# Recognition of a LytTR-type domain by a nanobody

The target was an HTH LytTR-type domain-containing protein from Bifidobacterium.

Target sequence: MRVELLIRPTIEADHARISARALTEELQQAVDALAGIGGDSTVVELQPGPRNAVVGTRGRSIVVVPVADVYIAHMDGGHVQLITAKGELRSNNRLYELESTLGEGFVRISKSAIVNIDAIDRIEPGFGGALSVQMVDGSVEWISRRFLGAFKQAIGMGRA

Starting nanobody, numbered sequentially: EVQLVESGGGVVQPGGSLRLSCAASGFTNSRSETYWYRQAAGIERELIASITHFGDTQYVDSVKGRFTISRDNSENTMYLQMNSLRAEDTGLYYCAKPEPSKRRRIVFGPSNRYWGQGTLVTVSS

Structure prediction before any mutation:
Amino acid sequence: MRVELLIRPTIEADHARISARALTEELQQAVDALAGIGGDSTVVELQPGPRNAVVGTRGRSIVVVPVADVYIAHMDGGHVQLITAKGELRSNNRLYELESTLGEGFVRISKSAIVNIDAIDRIEPGFGGALSVQMVDGSVEWISRRFLGAFKQAIGMGRA
Amino acid sequence: EVQLVESGGGVVQPGGSLRLSCAASGFTNSRSETYWYRQAAGIERELIASITHFGDTQYVDSVKGRFTISRDNSENTMYLQMNSLRAEDTGLYYCAKPEPSKRRRIVFGPSNRYWGQGTLVTVSS
């Protein structure tokens, strides 16, 4: 990788930009090192070509996850958590932004959660007849009554 | 290989308290949903409490306000705090986690569970 260093007294804030075709393990290590210098101002932008991936973080590490490997996106304390094949990740995106980015393979099941239809393992009744969604990794989310109709339609129960 | 081990059962007087523990090992998602069941003599296991990956809890009406499910994900340990115990709470208590289906499509209905061995709670005067 070519590295350019620019030192100018007129720079308002130190920053680094990395442009790469793919996020390799070596590149991930470099990103982690740079993130350790400046704090929490790490921004990852995927070009439209890899539209089937999202970005999450675990501590200072940045993890790029294929959309197919995202199971749940859930609002937790004002931040979005992603439950993925690579573990639990934090997203800097808001839930509605993720809903657009993740695409039509995902369905909203409550005010606070969206799930990957293709990663659903089981739908089962819980307490009081409420439906729950169990994902392939054993994670579970309850479907709120308000979203039940749209959920059934998205998985083909309302159409068949 | 996955394993669930319950502990903390014992004999207690009515109105007393116990804290049950469930130690989980071998699970790739340690924050997967956890269930507590109880089984009185001659009765099928009853689901009494659950906690989701995100910490949302549900309880059967007979234990609401008396029992609290919680977990400590850093130690892979789940808890059931039982207060104001009654004679009808006597039974074998199991923790459980969902067992994933081996099928490639959505399954409807109750899932299989990974089970612990159970811990006995006896409420007697």
């Amino acid at each position: 990788m070519r590295v350019e260093l620019l030192i100018r007294p007129t720079i308002e804030a130190d920053h680094a930009r990395i442009s790469a075709r793919a996020l390799t393990e070596e590149l991930q290590q470099a990103v982690d090192a740079l993130a350790g210098i400046g704090g929490d101002s790490t921004v990852v932008e995927l070009q439209p070509g890899p539209r089937n991936a999202v970005v999450g973080t675990r501590g200072r590490s940045i993890v790029v996850v294929p959309v197919a490997d995202v199971y749940i996106a859930h609002m937790d304390g004002g931040h979005v958590q992603l439950i993925t094949a690579k573990g639990e990740l934090r997203s800097n995106n808001r839930l509605y932004e993720l809903e657009s980015t993740l695409g039509e393979g995902f369905v909203r099941i409550s005010k606070s959660a969206i799930v990957n239809i293709d990663a659903i393992d089981r739908i089962e009744p819980g307490f009081g007849g409420a439906l729950s969604v169990q994902m392939v990794d054993g994670s579970v989310e309850w479907i709120s009554r308000r979203f039940l109709g749209a959920f059934k339609q998205a998985i083909g129960m309302g159409r068949a | 290989e996955v394993q669930l081990v319950e502990s903390g059962g014992g004999v207690v007087q009515p109105g007393g308290s116990l804290r049950l523990s469930c130690a989980a090992s071998g699970f790739t998602n340690s924050r997967s949903e956890t269930y507590w069941y109880r089984q009185a003599a001659g009765i099928e296991r009853e689901l009494i409490a659950s906690i989701t990956h995100f910490g949302d809890t549900q309880y059967v009406d007979s234990v609401k306000g008396r029992f609290t499910i919680s977990r400590d994900n850093s130690e892979n340990t789940m808890y059931l705090q039982m207060n104001s115990l009654r004679a009808e709470d006597t039974g074998l208590y199991y923790c459980a986690k969902p067992e994933p289906s081996k099928r490639r499509r959505i399954v409807f209905g109750p899932s299989n569970r990974y089970w612990g061995q159970g811990t006995l709670v006896t409420v007697s005067s």

All structures and binding outcomes here were computed predictions, not laboratory measurements.

## Trial 1

The starting binder, which had no reliably modelled pose, received two edits: R to Y at position 31 (CDR1) and T to A at position 57 (CDR2). The pair came out ahead in the prediction and became the incumbent. Y31 lay against target I83, E88 and S139 and hydrogen-bonded to the E88 backbone, while A57 made no lasting contact. Neither edit was tested alone here.

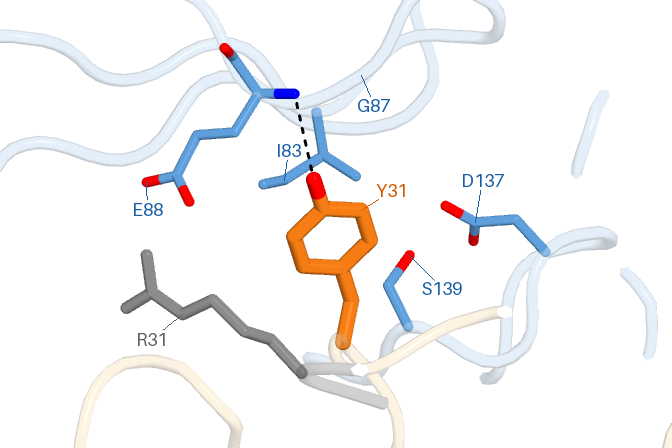
R to Y at position 31, with the old side chain gray, the new one orange, and target residues including I83, E88 and S139 blue. Each close-up shows one of several predicted models, with close polar atoms joined by dashes; a bond that most other predictions lack is treated as absent in the text.

## Trial 2

F to H at position 108 (CDR3) replaced a ring touching target I123, I155 and M157. This was expected to reduce affinity sharply. No dependable pose remained, probably because histidine was too polar for that hydrophobic patch.

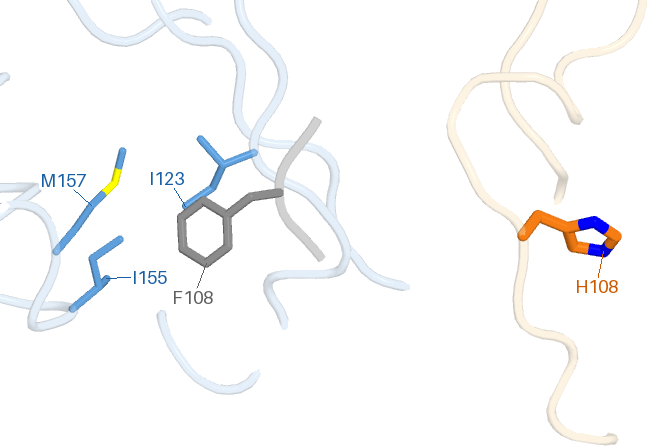
F to H at position 108, overlaid on the earlier pose with target I123, I155 and M157.

## Trial 3

Y to E at position 31 exchanged the tyrosine contacting target I83, E88 and S139. The variant came out far behind in the prediction. It could not be placed confidently; a carboxylate presumably covered I83 poorly and repelled E88.

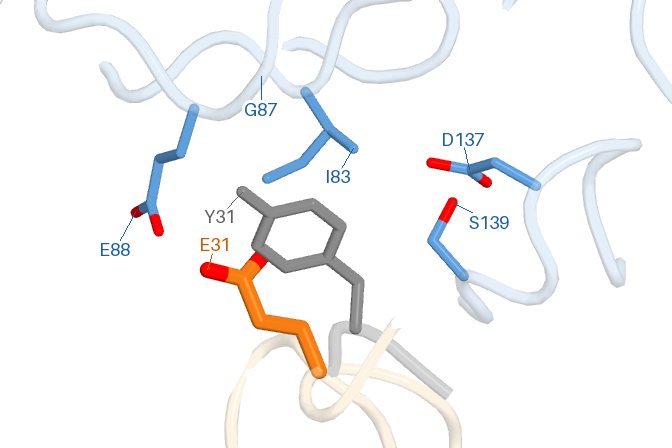
Y to E at position 31, overlaid on the earlier pose with target I83, E88 and S139.

## Trial 4

H to Y at position 53 (CDR2) changed a residue hydrogen-bonded to target E88. Expected to enhance affinity, the edit was kept. Y53 preserved the bond and rested against target I83 and E88, suggesting that its larger ring added useful packing. Binder F54 also reached target Q81, and the binder's S111 backbone bonded to target E124.

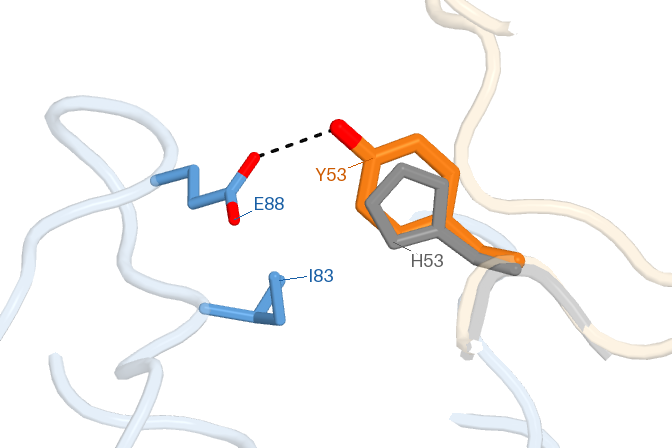
H to Y at position 53, beside target I83 and E88.

## Trial 5

F to T at position 54 (CDR2) replaced a ring nestled among target I72, H74, Q81, I83 and E141. A large reduction in affinity was expected. No reliable pose emerged, and threonine was probably too small to span this surface.

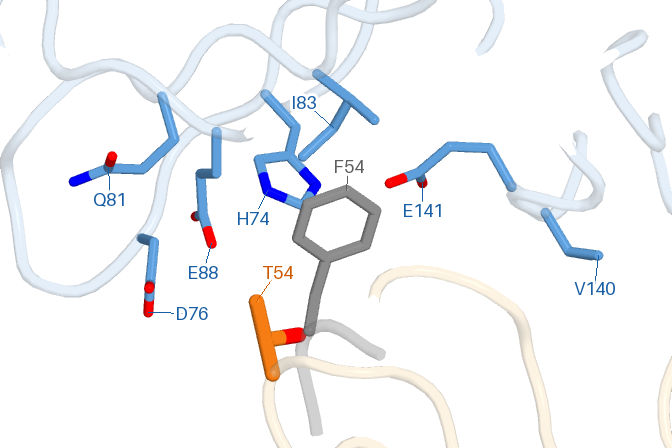
F to T at position 54, near target H74, Q81, I83 and E141.

## Trial 6

S to I at position 101 (CDR3) altered a serine whose backbone and side chain both hydrogen-bonded to target D121. The prediction put it far behind. Isoleucine leaned on target R122 but made neither bond, apparently a poor exchange.

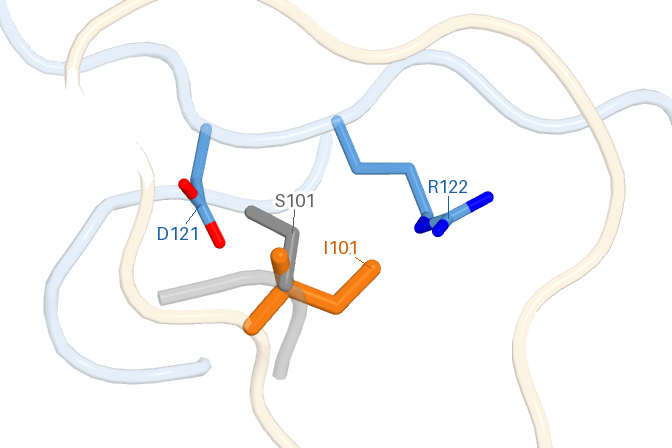
S to I at position 101, with target D121 and R122.

## Trial 7

D to Y at position 56 (CDR2) accompanied F to T at position 108. The aspartate had sat near the like-charged target E141, the phenylalanine against target I123 and M157. Together the edits were expected to reduce affinity. Y56 met target H74 and binder S32 met target G138, but T108 only grazed target R122 and I123. Lost hydrophobic contact may have outweighed any relief of repulsion.

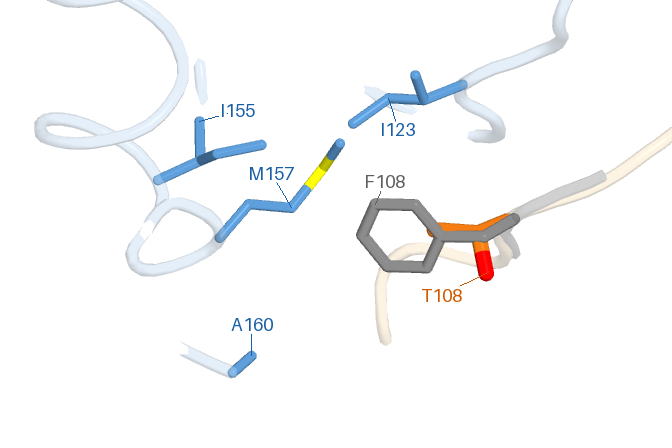
F to T at position 108, near target I123, I155 and M157.

## Trial 8

Y to R at position 31 restored the starting residue where tyrosine touched target I83 and S139 and bonded to the E88 backbone. It fell far behind in the prediction. Arginine kept the packing and formed a salt bridge with target D137, which binder N29 also contacted. However, the backbone bond vanished and binder Y53 left target I83, losses that likely mattered more.

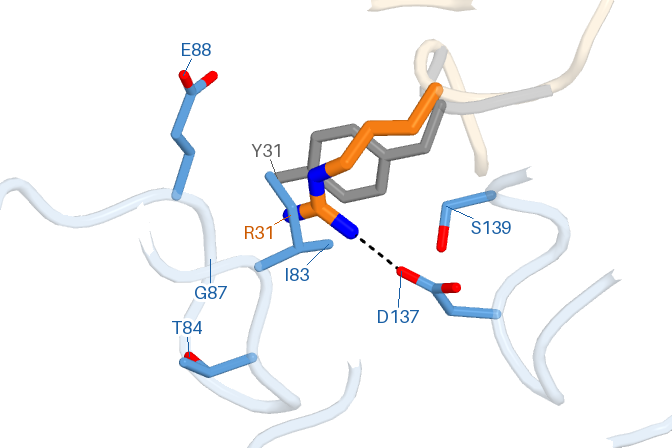
Y to R at position 31, with target I83, E88, D137 and S139.

## Trial 9

S to T at position 32 (CDR1) enlarged a residue that just brushed target G138. Affinity was expected to drop. Threonine settled against G138, but binder T52 lost contact with target W142, perhaps because the added methyl shifted the neighboring loops.

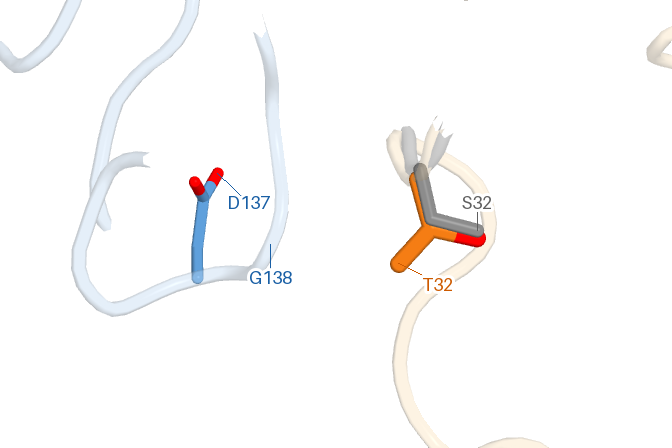
S to T at position 32, beside target D137 and G138.

## Trial 10

F to M at position 54 exchanged the ring contacting target I72, H74, Q81, I83 and E141. The design came out far behind the incumbent in the prediction. Its pose was uncertain, suggesting that a flexible hydrophobic chain could not substitute for the flat ring.

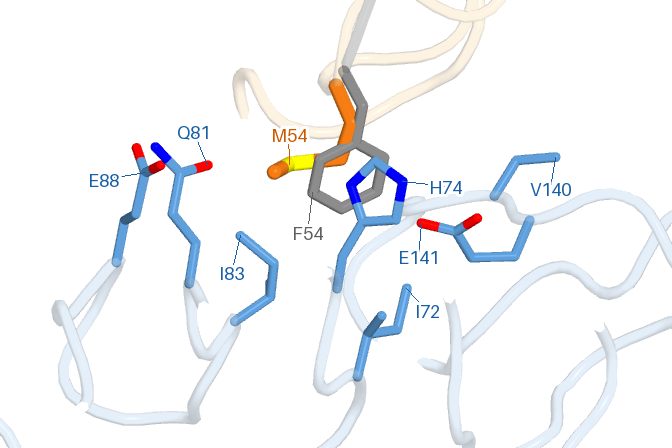
F to M at position 54, among target I72, H74, Q81, I83 and E141.

## Trial 11

F to L at position 108 put an aliphatic side chain where the ring met target I123 and M157. This was expected to reduce affinity. Leucine retained only I123, so it probably lacked the necessary reach.

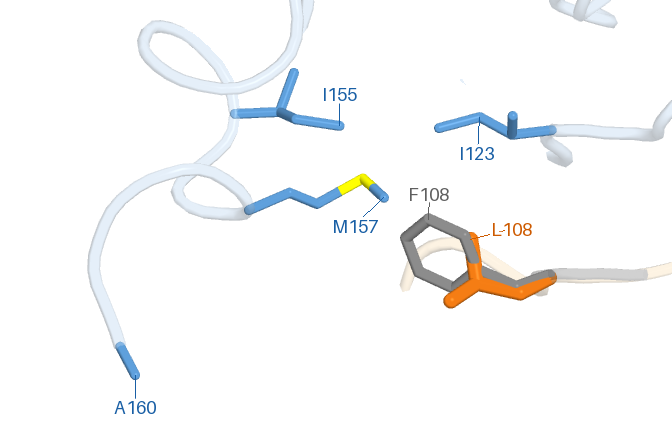
F to L at position 108, with target I123, I155 and M157.

## Trial 12

Y to W at position 31 enlarged the aromatic residue engaging target I83, S139 and the E88 backbone. The prediction left it far behind. No pose was trustworthy; the indole may have been too bulky, and it lacked tyrosine's hydroxyl.

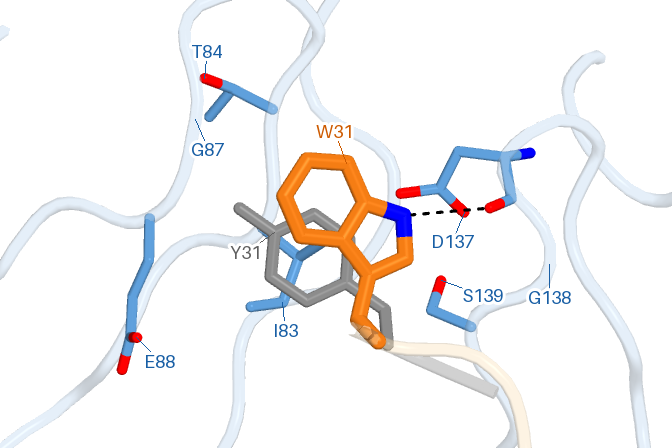
Y to W at position 31, near target I83, E88 and S139.

## Trial 13

S to R at position 50 (CDR2) was paired with S to W at position 111 (CDR3). S50 had skimmed target F127 and W142, while S111 touched target R122 and hydrogen-bonded to E124. The combination was expected to reduce affinity greatly.

R50 gained contacts including a salt bridge with target E124, and W111 spread from target R122 to V140. Yet binder Y31 lost target S139, and binder S101 and G109 lost backbone bonds to target D121 and R122, respectively. The added bulk may have displaced more valuable interactions.

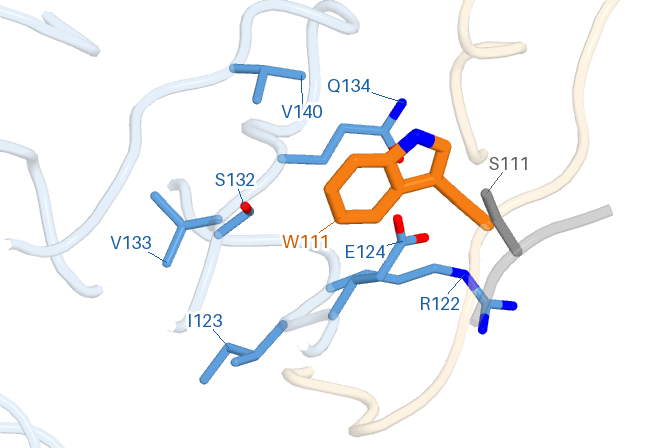
S to W at position 111, with target R122, E124, Q134 and V140.

## Trial 14

E to M at position 33 (CDR1) replaced a glutamate that lay against target V140 and W142 and hydrogen-bonded to the latter. It came out ahead in the prediction and joined the incumbent. Methionine kept both packing contacts without the bond, so this largely nonpolar patch probably preferred an uncharged partner. Binder S32 gained target G138, while binder T52 left target W142 and binder S111 lost its side-chain bond to target E124.

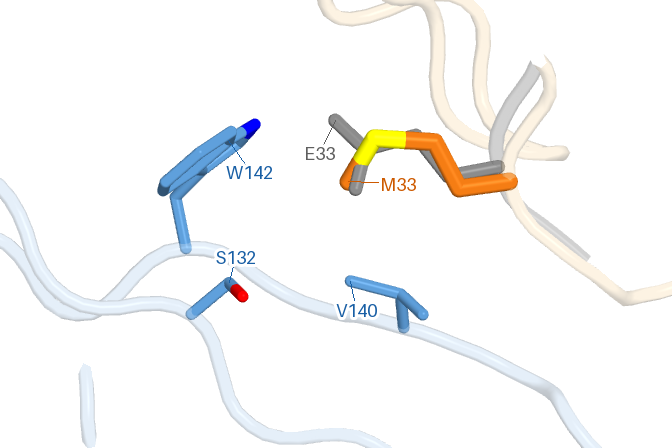
E to M at position 33, beside target S132, V140 and W142.

## Trial 15

F to Y at position 54 added a hydroxyl to the ring set among target I72, H74, Q81, I83 and E141. Predicted affinity fell steeply. The binder had no convincing placement, possibly because the site could not accommodate a polar tip.

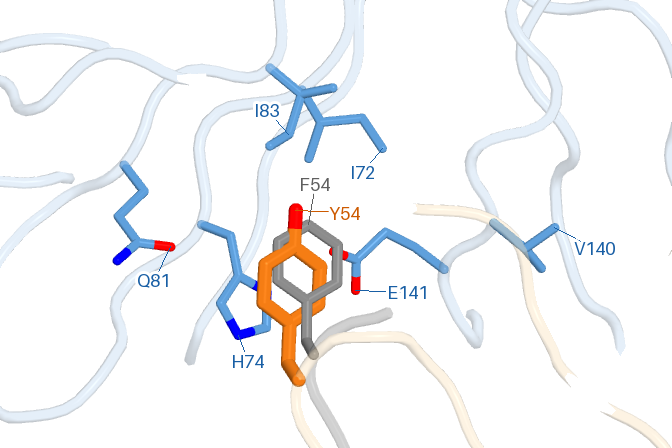
F to Y at position 54, with target I72, H74, Q81, I83 and E141.

## Trial 16

K to R at position 102 (CDR3) changed a residue without persistent target contact. The variant came out about level in the prediction and was not adopted. Arginine likewise found no partner, a likely reason for the tie, although binder F108 regained target I155 and binder S111 its bond to target E124.

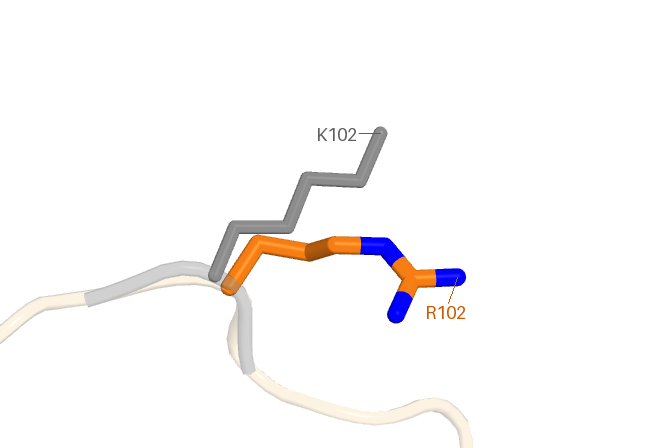
K to R at position 102, with no target residue close enough to draw.

## Trial 17

Y to R at position 31 came with P to R at position 110 (CDR3). Tyrosine had touched target I83, G87, E88 and S139; proline had touched target E124 and bonded through its backbone to target R122. The pair finished far behind in the prediction.

R110 preserved proline's contacts, whereas R31 traded the backbone bond to target E88 for a salt bridge. Binder Y53, F54 and P98 lost target I83, Q81 and Q134, respectively. Trial 8 suggested that R31 alone could explain the decline.

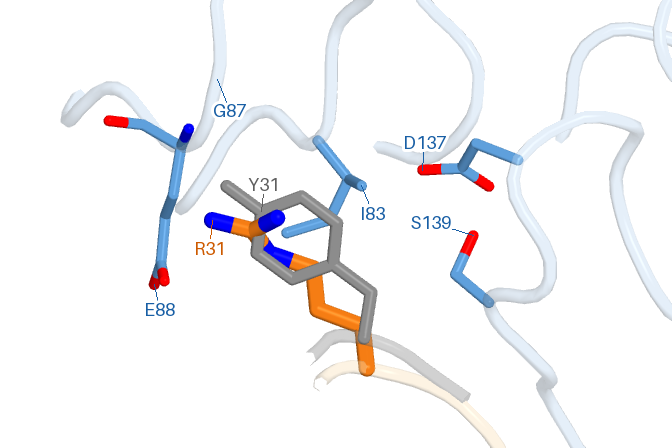
Y to R at position 31, near target I83, G87, E88 and S139.

## Trial 18

R to K at position 104 and R to E at position 105 both altered CDR3. R104 had no stable target contact, and R105 only brushed target D121. The edits were expected to enhance affinity and were kept. K104 remained free and E105 still grazed D121, so the contacts did not explain the gain.

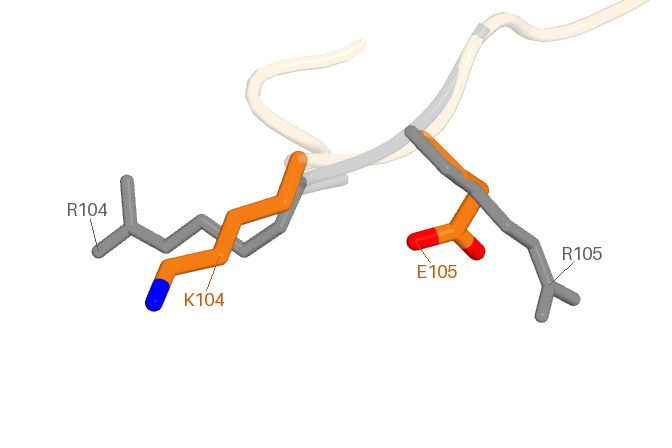
R to K at position 104 and R to E at position 105, with no target residue close enough to draw.

## The resulting design and the target's preferences

The best design came from trial 18, carrying Y31, M33, Y53, A57, K104 and E105. It came out far ahead of the start in the prediction, with an interface modelled at moderate confidence.

Final sequence: EVQLVESGGGVVQPGGSLRLSCAASGFTNSYSMTYWYRQAAGIERELIASITYFGDAQYVDSVKGRFTISRDNSENTMYLQMNSLRAEDTGLYYCAKPEPSKRKEIVFGPSNRYWGQGTLVTVSS

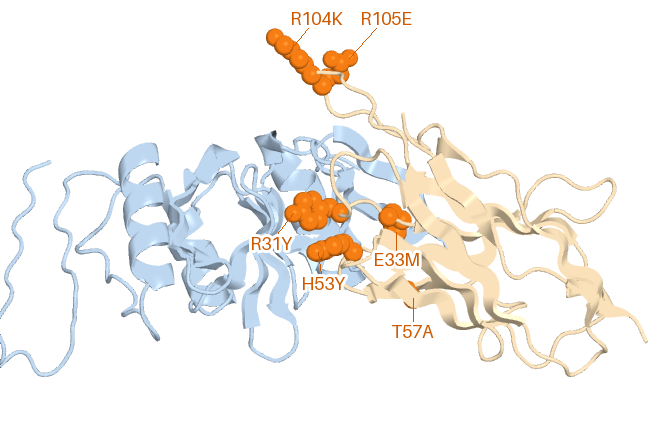
The final complex, with the target pale blue, the binder pale orange and side chains differing from the start as orange spheres.

The predictions favored three binder aromatics around target I83: tyrosines at 31 and 53, both hydrogen-bonding to target E88, and phenylalanine at 54. They also preferred methionine at 33 against target V140 and W142, and phenylalanine at 108 against target I123, I155 and M157. Along the target strand from D121 to E124, they favored retaining the serines at 101 and 111, alongside backbone hydrogen bonds from binder V107, G109 and P110.

They disfavored every replacement tried for binder Y31, F54 and F108, even conservative ones, along with branched side chains at 32 or 101 and combined bulk at 50 and 111. New salt bridges did not rescue predicted affinity when established packing and backbone bonds were lost.